The starting design is a nanobody directed at a DUF2642 domain-containing protein from Peribacillus deserti, and it meets this target with all three CDR loops.

Target sequence: MAGGRSSSSNTGGGSMDSPSGRARLAFREFLQQSVGKRALFLTAEFPFLYIGEILEIIEDYVRVAVDTTEQPVFEDRNWIIHIDAIQVLYIETEGFPKIPELKD

Starting nanobody: QVQLQESGGGLVQAGGSLRVSCAASGRTFTILDMAWFRQAPGKEREFLAAMNIKGNTKYGDSVRGRFTISRDYAKNSVDLQLDGLRPEDTAVYYCAAAVIMNLSPREELYDYWGQGTQVTVSS

Predicted starting complex, target first:
Amino acid sequence: MAGGRSSSSNTGGGSMDSPSGRARLAFREFLQQSVGKRALFLTAEFPFLYIGEILEIIEDYVRVAVDTTEQPVFEDRNWIIHIDAIQVLYIETEGFPKIPELKD
Amino acid sequence: QVQLQESGGGLVQAGGSLRVSCAASGRTFTILDMAWFRQAPGKEREFLAAMNIKGNTKYGDSVRGRFTISRDYAKNSVDLQLDGLRPEDTAVYYCAAAVIMNLSPREELYDYWGQGTQVTVSS
């Protein structure tokens, strides 16, 4: 399978009509700028809830130091979440409510 | 703070088309969802469409198939293309934005609102 990279030396700018590509890039850039912040993620598949610090973005994956989830055995561990799995996202940001403490 | 400004409203004949735009300014980095609502005289505000930063969309039932939401990521703006307009589409059209990525049809979940742009459809 050919890679998704265009060799556009012709300066065509042909990717401006790729809304899904722009959306994916924008979301990754937003997550990258959110590294170090505490966030809540909801996914459609187990374990559904992740609360913790965003550590880094690697391509289409987010690495999170999870401090809270519904299953205590998964706490205090790093998790890798594919960005396509994220259904709900809330980033703790200055001027907005903090994520409620579920245990502490 | 985030400010939202709608534009593109106006008078149009039934069966016609119009594009309304919502430009965001200020701390726009915090915005993850953007949506369009409308309110006709004497009616409750109605959800039309929403788009999140991932590019996913949701549409209200009353406008299914006629309206199309799109986003300009470079301008951090969101447009709603209004096709097949009818007199009952006459309303003030509002842009809204939220700091939670949720793609919600519920107006109370949106943190910022524009002042609205009037769309009037004549028969």
């Amino acid at each position: 399978m050919a890679g998704g990279r265009s060799s556009s030396s012709n300066t065509g700018g042909g990717s401006m009509d790729s809304p899904s590509g722009r959306a994916r890039l924008a979301f990754r850039e937003f997550l990258q700028q959110s590294v170090g912040k505490r966030a809540l993620f909801l996914t459609a598949e187990f374990p559904f809830l992740y609360i913790g610090e965003i550590l880094e973005i690697i391509e289409d994956y987010v690495r999170v130091a999870v401090d809270t989830t519904e299953q205590p055995v998964f706490e205090d561990r790093n998790w890798i979440i594919h960005i396509d799995a994220i259904q709900v996202l809330y980033i703790e940001t200055e001027g907005f409510p903090k994520i409620p403490e579920l245990k502490d | 703070q985030v400010q939202l400004q709608e534009s593109g409203g106006g008078l149009v004949q039934a069966g016609g088309s119009l594009r309304v735009s919502c430009a965001a300014s200020g701390r726009t980095f915090t915005i993850l969802d953007m949506a369009w609502f409308r309110q006709a005289p004497g009616k409750e505000r109605e959800f039309l469409a929403a788009m999140n930063i991932k590019g996913n969309t949701k549409y209200g039932d009353s406008v299914r198939g006629r309206f199309t939401i799109s986003r300009d990521y470079a301008k951090n703006s969101v447009d709603l293309q209004l096709d097949g307009l009818r007199p009952e589409d006459t309303a003030v059209y509002y842009c809204a934005a939220a700091v939670i990525m949720n793609l919600s049809p519920r107006e109370e979940l949106y943190d910022y609102w524009g002042q609205g742009t009037q769309v009037t459809v004549s028969s």

Residues are numbered sequentially along each chain, not by an antibody scheme. Every structure here is computed and every binding outcome inferred from those structures, with nothing measured.

In CDR1, Arg27 hydrogen-bonds to the backbone of target Glu94, Phe29 lies against target Phe30 and Gln33, and Leu32 meets target Phe30 and Leu89. In CDR2, Ile53 covers the target's helical Ala26, Phe27 and Phe30, while Lys54 runs along target Phe27 and hydrogen-bonds to the backbone of Ile83 and Ile86. Framework Tyr73 rests on target Arg22.

In CDR3, Val99 and Tyr112 touch target Phe96, and Ile100 touches target Tyr90. Met101 nestles among target Phe27, Ile86 and Leu89, forming a backbone-to-backbone hydrogen bond with Leu89. Each step edits the parent, the best design so far, and is compared with it.

The first step changes aspartate 111 to asparagine in CDR3, and the variant comes out ahead in the prediction. Asp111 has no steady contact with the target, whereas Asn111 grazes target Phe96. A neutral amide may be easier to place beside an aromatic ring than a carboxylate, though so light a touch is only a partial explanation. Asn111 is carried forward.

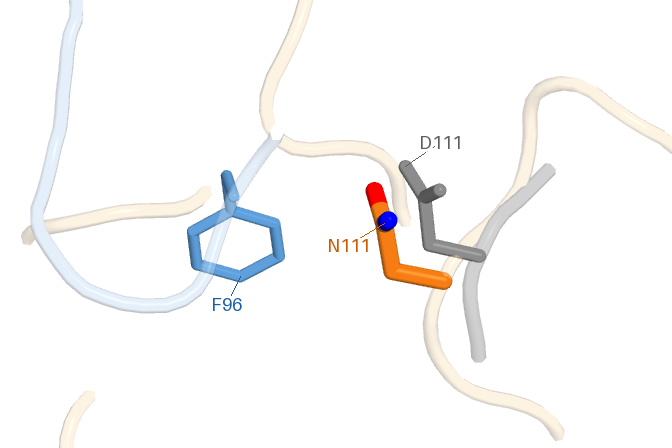
Aspartate 111 to asparagine near target Phe96, with the old side chain gray, the new one orange and target residues blue. Only one of the repeated predictions is pictured each time, with dashes for its possible hydrogen bonds; the description keeps to bonds found in a majority of the models.

Changing lysine 54 to leucine in CDR2 gives what is expected to be a much weaker binder. Leucine still touches target Phe27 and also meets Ile83, but it cannot replace lysine's hydrogen bonds to the backbone of Ile83, Ile86 and, in this comparison, Asp84. Those bonds probably anchor the loop. A contact between the binder's Met101 and target Gln87 also disappears.

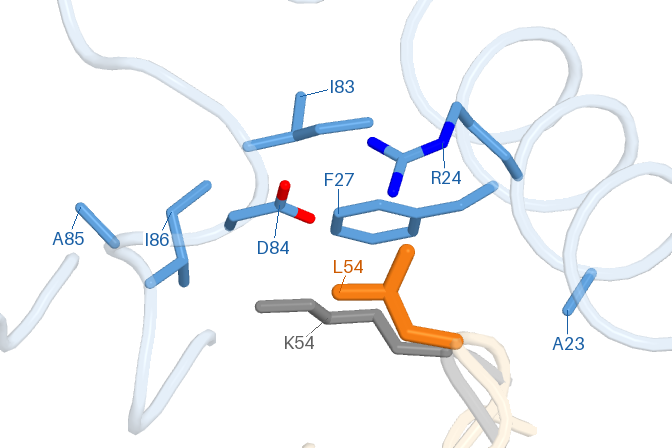
Lysine 54 to leucine, with target Phe27, Ile83, Asp84 and Ile86.

With glycine 55 to lysine, also in CDR2, the design falls far behind in the prediction. Gly55 only brushes target Ala23, and the lysine variant cannot be placed on the target with confidence. A long, positive side chain may be unwelcome so near target Arg22, but there are no reliable contacts to test that idea.

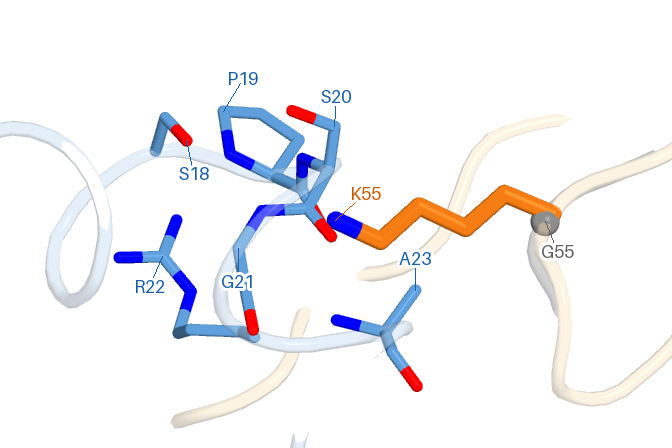
Glycine 55 to lysine, laid onto the parent's pose beside target Pro19, Arg22 and Ala23.

The edit of isoleucine 53 to leucine comes out about level in the prediction. Leucine keeps the contacts with target Phe27 and Phe30 but gives up Ala26, and the binder's Met101 loses touch with target Gln87. An aliphatic side chain of the same size seems to serve the two rings equally well. The parent keeps Ile53.

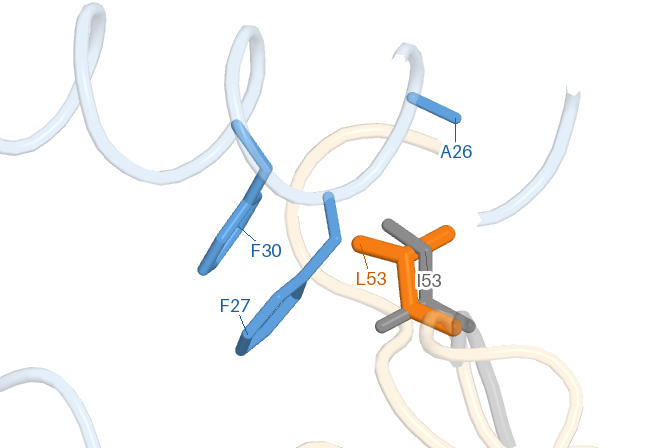
Isoleucine 53 to leucine, with target Ala26, Phe27 and Phe30.

Next comes glycine 55 to leucine, which is expected to make a stronger binder. Where glycine merely skims target Ala23, leucine settles against both Ala23 and Pro19. The position evidently has room for a side chain, and the contrast with lysine suggests that this nonpolar stretch of helix prefers an uncharged, hydrophobic one. Leu55 joins Asn111 in the parent.

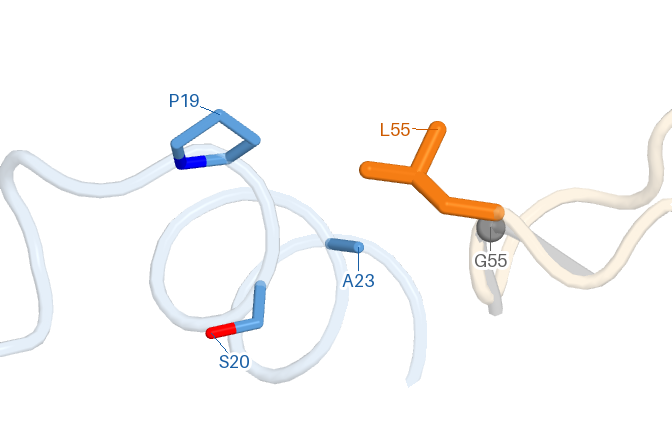
Glycine 55 to leucine, with target Pro19, Ser20 and Ala23.

Lysine 54 to phenylalanine leaves the design far behind in the prediction, with no dependable bound arrangement. A ring might seem a natural partner for target Phe27, but like leucine it has no side-chain donor for the backbone of target Ile83 and Ile86.

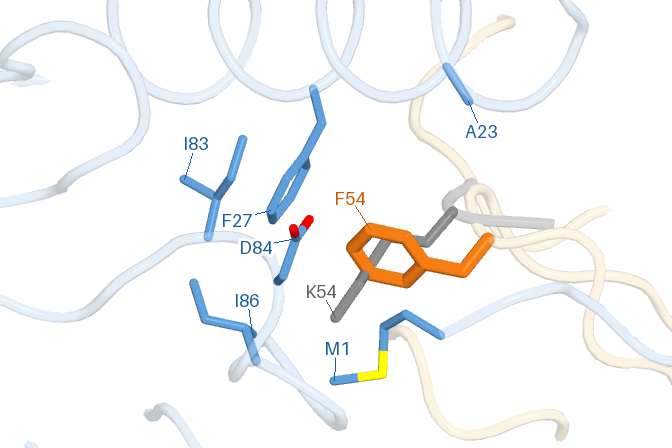
Lysine 54 to phenylalanine, with target Phe27, Ile83, Asp84 and Ile86.

A step from isoleucine 53 to tryptophan is expected to weaken binding greatly. Isoleucine fits against target Ala26, Phe27 and Phe30, whereas the tryptophan variant has no trustworthy placement. Since leucine is tolerated, the likely difficulty is the bulk of the rigid indole.

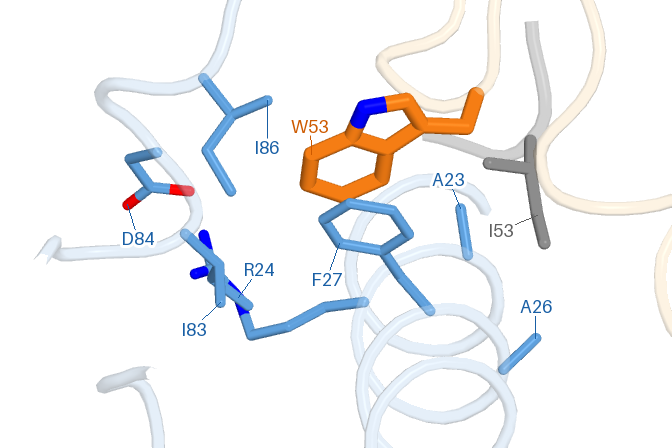
Isoleucine 53 to tryptophan, with target Ala23, Ala26 and Phe27.

In CDR3, isoleucine 100 to serine comes out behind in the prediction. In this parent Ile100 lies across Val88 and Tyr90 of a target strand, while serine makes only glancing contact with Leu89 and Tyr90. The small polar group presumably leaves that hydrophobic surface poorly covered. The binder's Tyr73 and Tyr112 also lose hold of target Ala23 and Phe96, respectively.

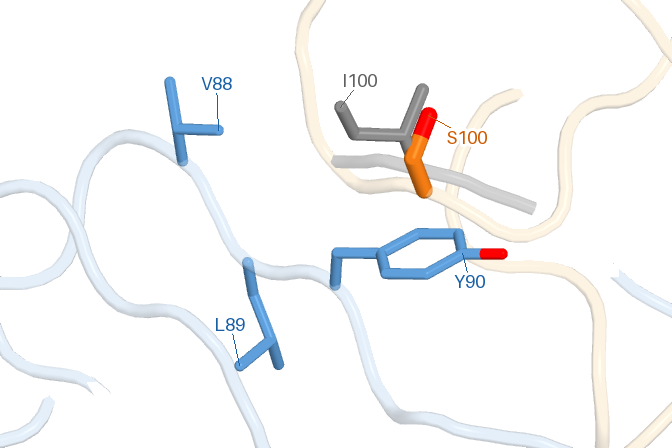
Isoleucine 100 to serine, with target Val88, Leu89 and Tyr90.

Changing leucine 32 to phenylalanine in CDR1 is expected to give a far weaker binder. The ring keeps leucine's partners, target Phe30 and Leu89, and adds Ile91, so the contacts do not explain the loss. Crowding is possible, and touching more residues need not mean fitting better.

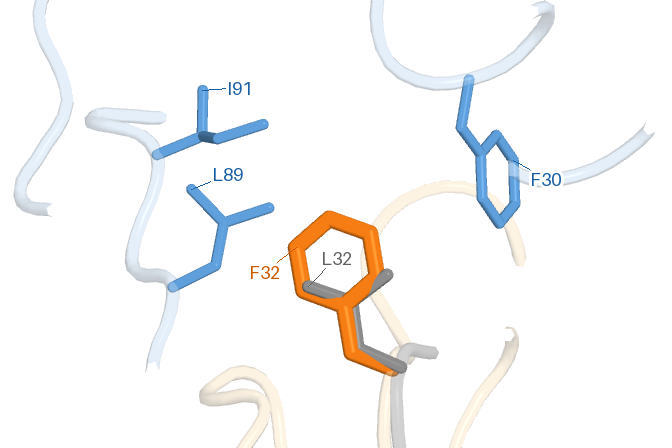
Leucine 32 to phenylalanine, with target Phe30, Leu89 and Ile91.

Tyrosine 112 to phenylalanine, in CDR3, makes little difference to the prediction. Either ring rests against target Phe96, which suggests that the hydroxyl contributes little. With no gain from the edit, Tyr112 stays.

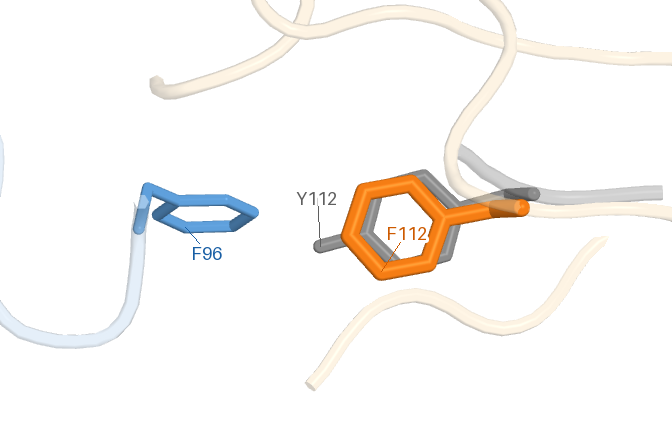
Tyrosine 112 to phenylalanine, with target Phe96.

The step from isoleucine 100 to phenylalanine comes out far behind in the prediction. The ring reaches target Tyr90 but not Val88, the nanobody shifts on the target, and its Tyr73 leaves target Ala23. Taken with serine, this suggests that the strand needs a hydrophobic partner of compact shape.

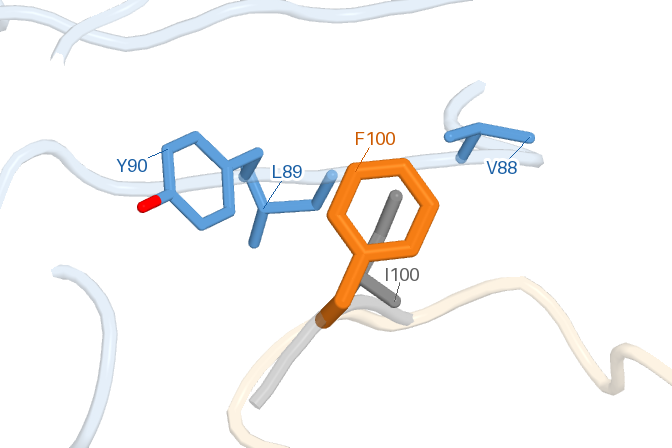
Isoleucine 100 to phenylalanine, with target Val88, Leu89 and Tyr90.

With tyrosine 112 to leucine, the design is expected to be a much weaker binder. Leucine makes no lasting contact with target Phe96, and the binder's Tyr73 again parts from target Ala23. Because phenylalanine substitutes well here, the reach or flat face of an aromatic ring seems to matter more than hydrophobicity alone.

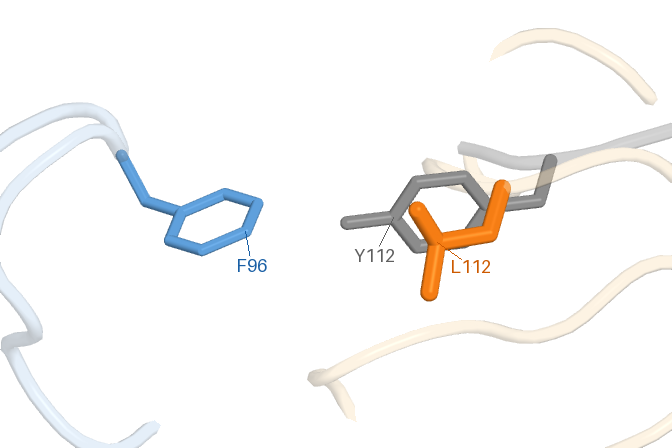
Tyrosine 112 to leucine, with target Phe96.

In CDR1, threonine 30 to isoleucine comes out ahead in the prediction. Threonine has no consistent partner on the target, but isoleucine reaches Phe96. Both are beta-branched, and exchanging the hydroxyl for an ethyl group plausibly supplies the nonpolar reach that the ring requires. The contact of the binder's Tyr73 with target Ala23 is lost here too, so that loss alone is unlikely to explain the earlier setbacks. Ile30 enters the parent alongside Leu55 and Asn111.

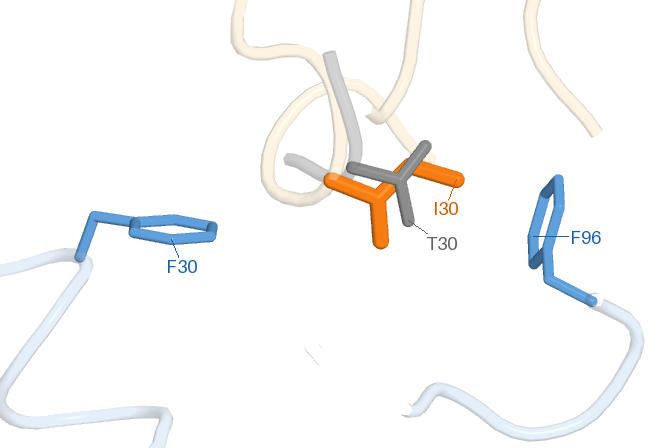
Threonine 30 to isoleucine, with target Phe30 and Phe96.

Lysine 54 to tyrosine is expected to bind far more weakly, and the model offers no convincing complex. Tyrosine can donate a hydrogen bond, but its rigid, neutral side chain probably cannot mimic a flexible lysine reaching past target Phe27 to the backbone of Ile83 and Ile86.

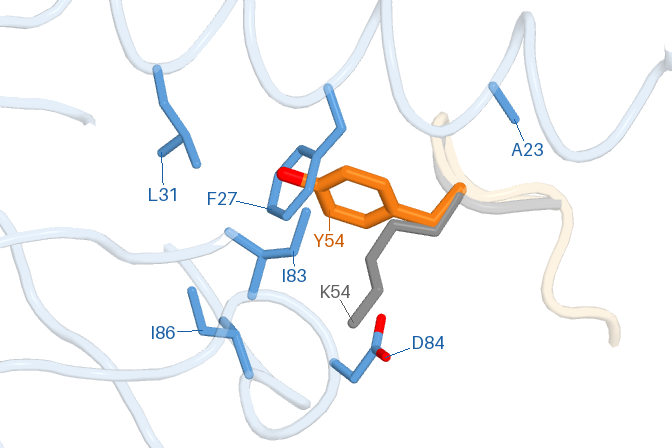
Lysine 54 to tyrosine, laid onto the parent's pose beside target Phe27, Ile83 and Ile86.

Isoleucine 100 to phenylalanine, now made in the parent carrying Ile30, again falls far behind in the prediction. This time no reliable placement replaces isoleucine's fit over target Val88 and Tyr90. The added contact from CDR1 apparently does not make up for a ring here.

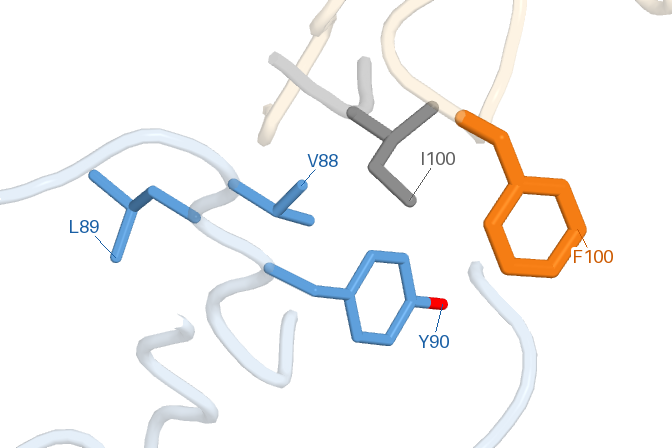
Isoleucine 100 to phenylalanine in the Ile30 parent, with target Val88, Leu89 and Tyr90.

Changing isoleucine 30 to serine yields what is expected to be a weaker binder. The contact with target Phe96 disappears, leaving serine as disengaged as the original threonine. Both small polar residues trail isoleucine, which supports hydrophobic contact as the source of its advantage.

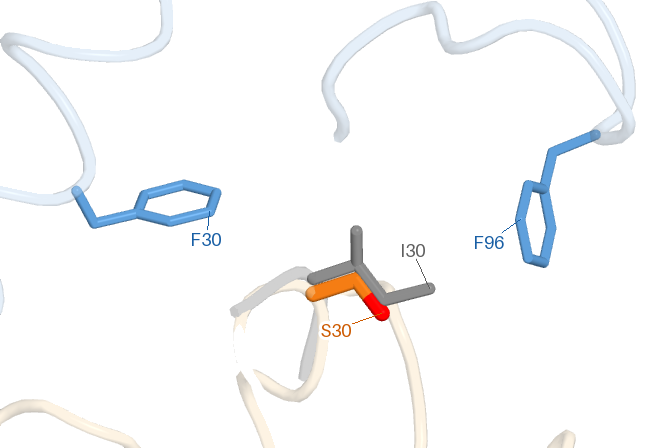
Isoleucine 30 to serine, with target Phe30 and Phe96.

Lysine 54 to phenylalanine, repeated in the current parent, also comes out far behind in the prediction. The model again cannot settle on a bound position, consistent with a need for lysine's bonds to the backbone of target Ile83 and Ile86.

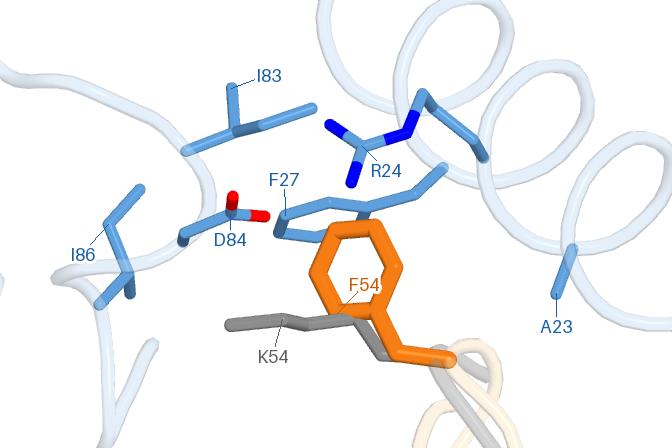
Lysine 54 to phenylalanine, laid onto the parent's pose beside target Phe27, Ile83, Asp84 and Ile86.

The CDR1 edit of phenylalanine 29 to serine leaves the prediction essentially unchanged. In this parent the ring only brushes target Phe30 and Gln33, and serine retains a faint contact with Phe30. The position appears peripheral, so even a drastic change costs little. The parent keeps Phe29.

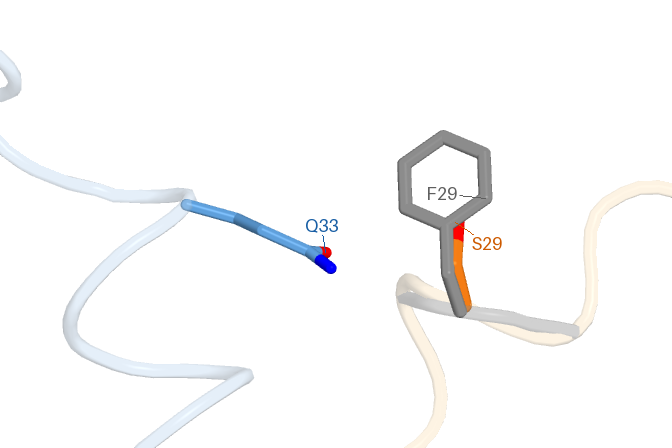
Phenylalanine 29 to serine, with target Gln33.

Isoleucine 53 to valine is expected to make a far weaker binder. Shorter by one carbon, valine holds target Phe27 but misses Ala26 and Phe30, and the binder's Tyr73 loses target Arg22. Leucine also gives up Ala26, at no clear cost, so reaching Phe30 may be the more important requirement.

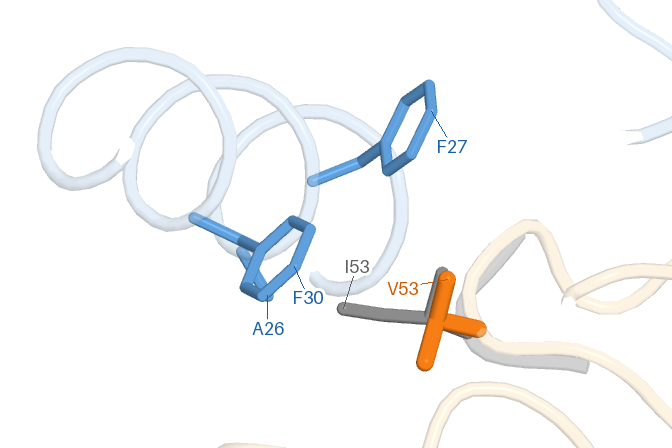
Isoleucine 53 to valine, with target Ala26, Phe27 and Phe30.

The best design therefore combines aspartate 111 to asparagine, glycine 55 to leucine and threonine 30 to isoleucine. It comes out far ahead of the start in the prediction, and its interface is modelled with confidence.

Final nanobody: QVQLQESGGGLVQAGGSLRVSCAASGRTFIILDMAWFRQAPGKEREFLAAMNIKLNTKYGDSVRGRFTISRDYAKNSVDLQLDGLRPEDTAVYYCAAAVIMNLSPREELYNYWGQGTQVTVSS

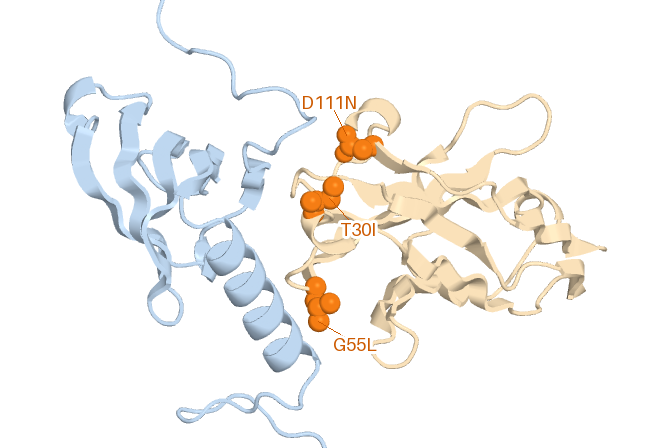
The final complex, with the target pale blue, the binder pale orange and the side chains that differ from the start as orange spheres.

For this target, the predictions favor closely fitted aliphatic side chains around a polar anchor. The anchor is the binder's Lys54, bonded to the backbone of target Ile83 and Ile86, and neither leucine nor the aromatic residues tried can replace it. Beside it, position 53 needs isoleucine or leucine to span target Phe27 and Phe30, and position 55 favors leucine over target Pro19 and Ala23. The binder's Leu32 suits target Phe30 and Leu89, and its Ile100 suits Val88 and Tyr90. Its Met101, Val99 and Tyr73 remain in the interface, but go untested.

Around target Phe96, the predictions favor isoleucine at binder position 30, asparagine over aspartate at 111, and an aromatic ring at 112, although the Tyr112 contact is not evident in the final model. Position 29 tolerates serine. They argue against large rings at 32, 53, 54 and 100, lysine at 55, valine at 53, leucine at 112, and small polar residues at 30 and 100. The predicted gains all come where the binder initially makes little or no contact, with the existing core left intact.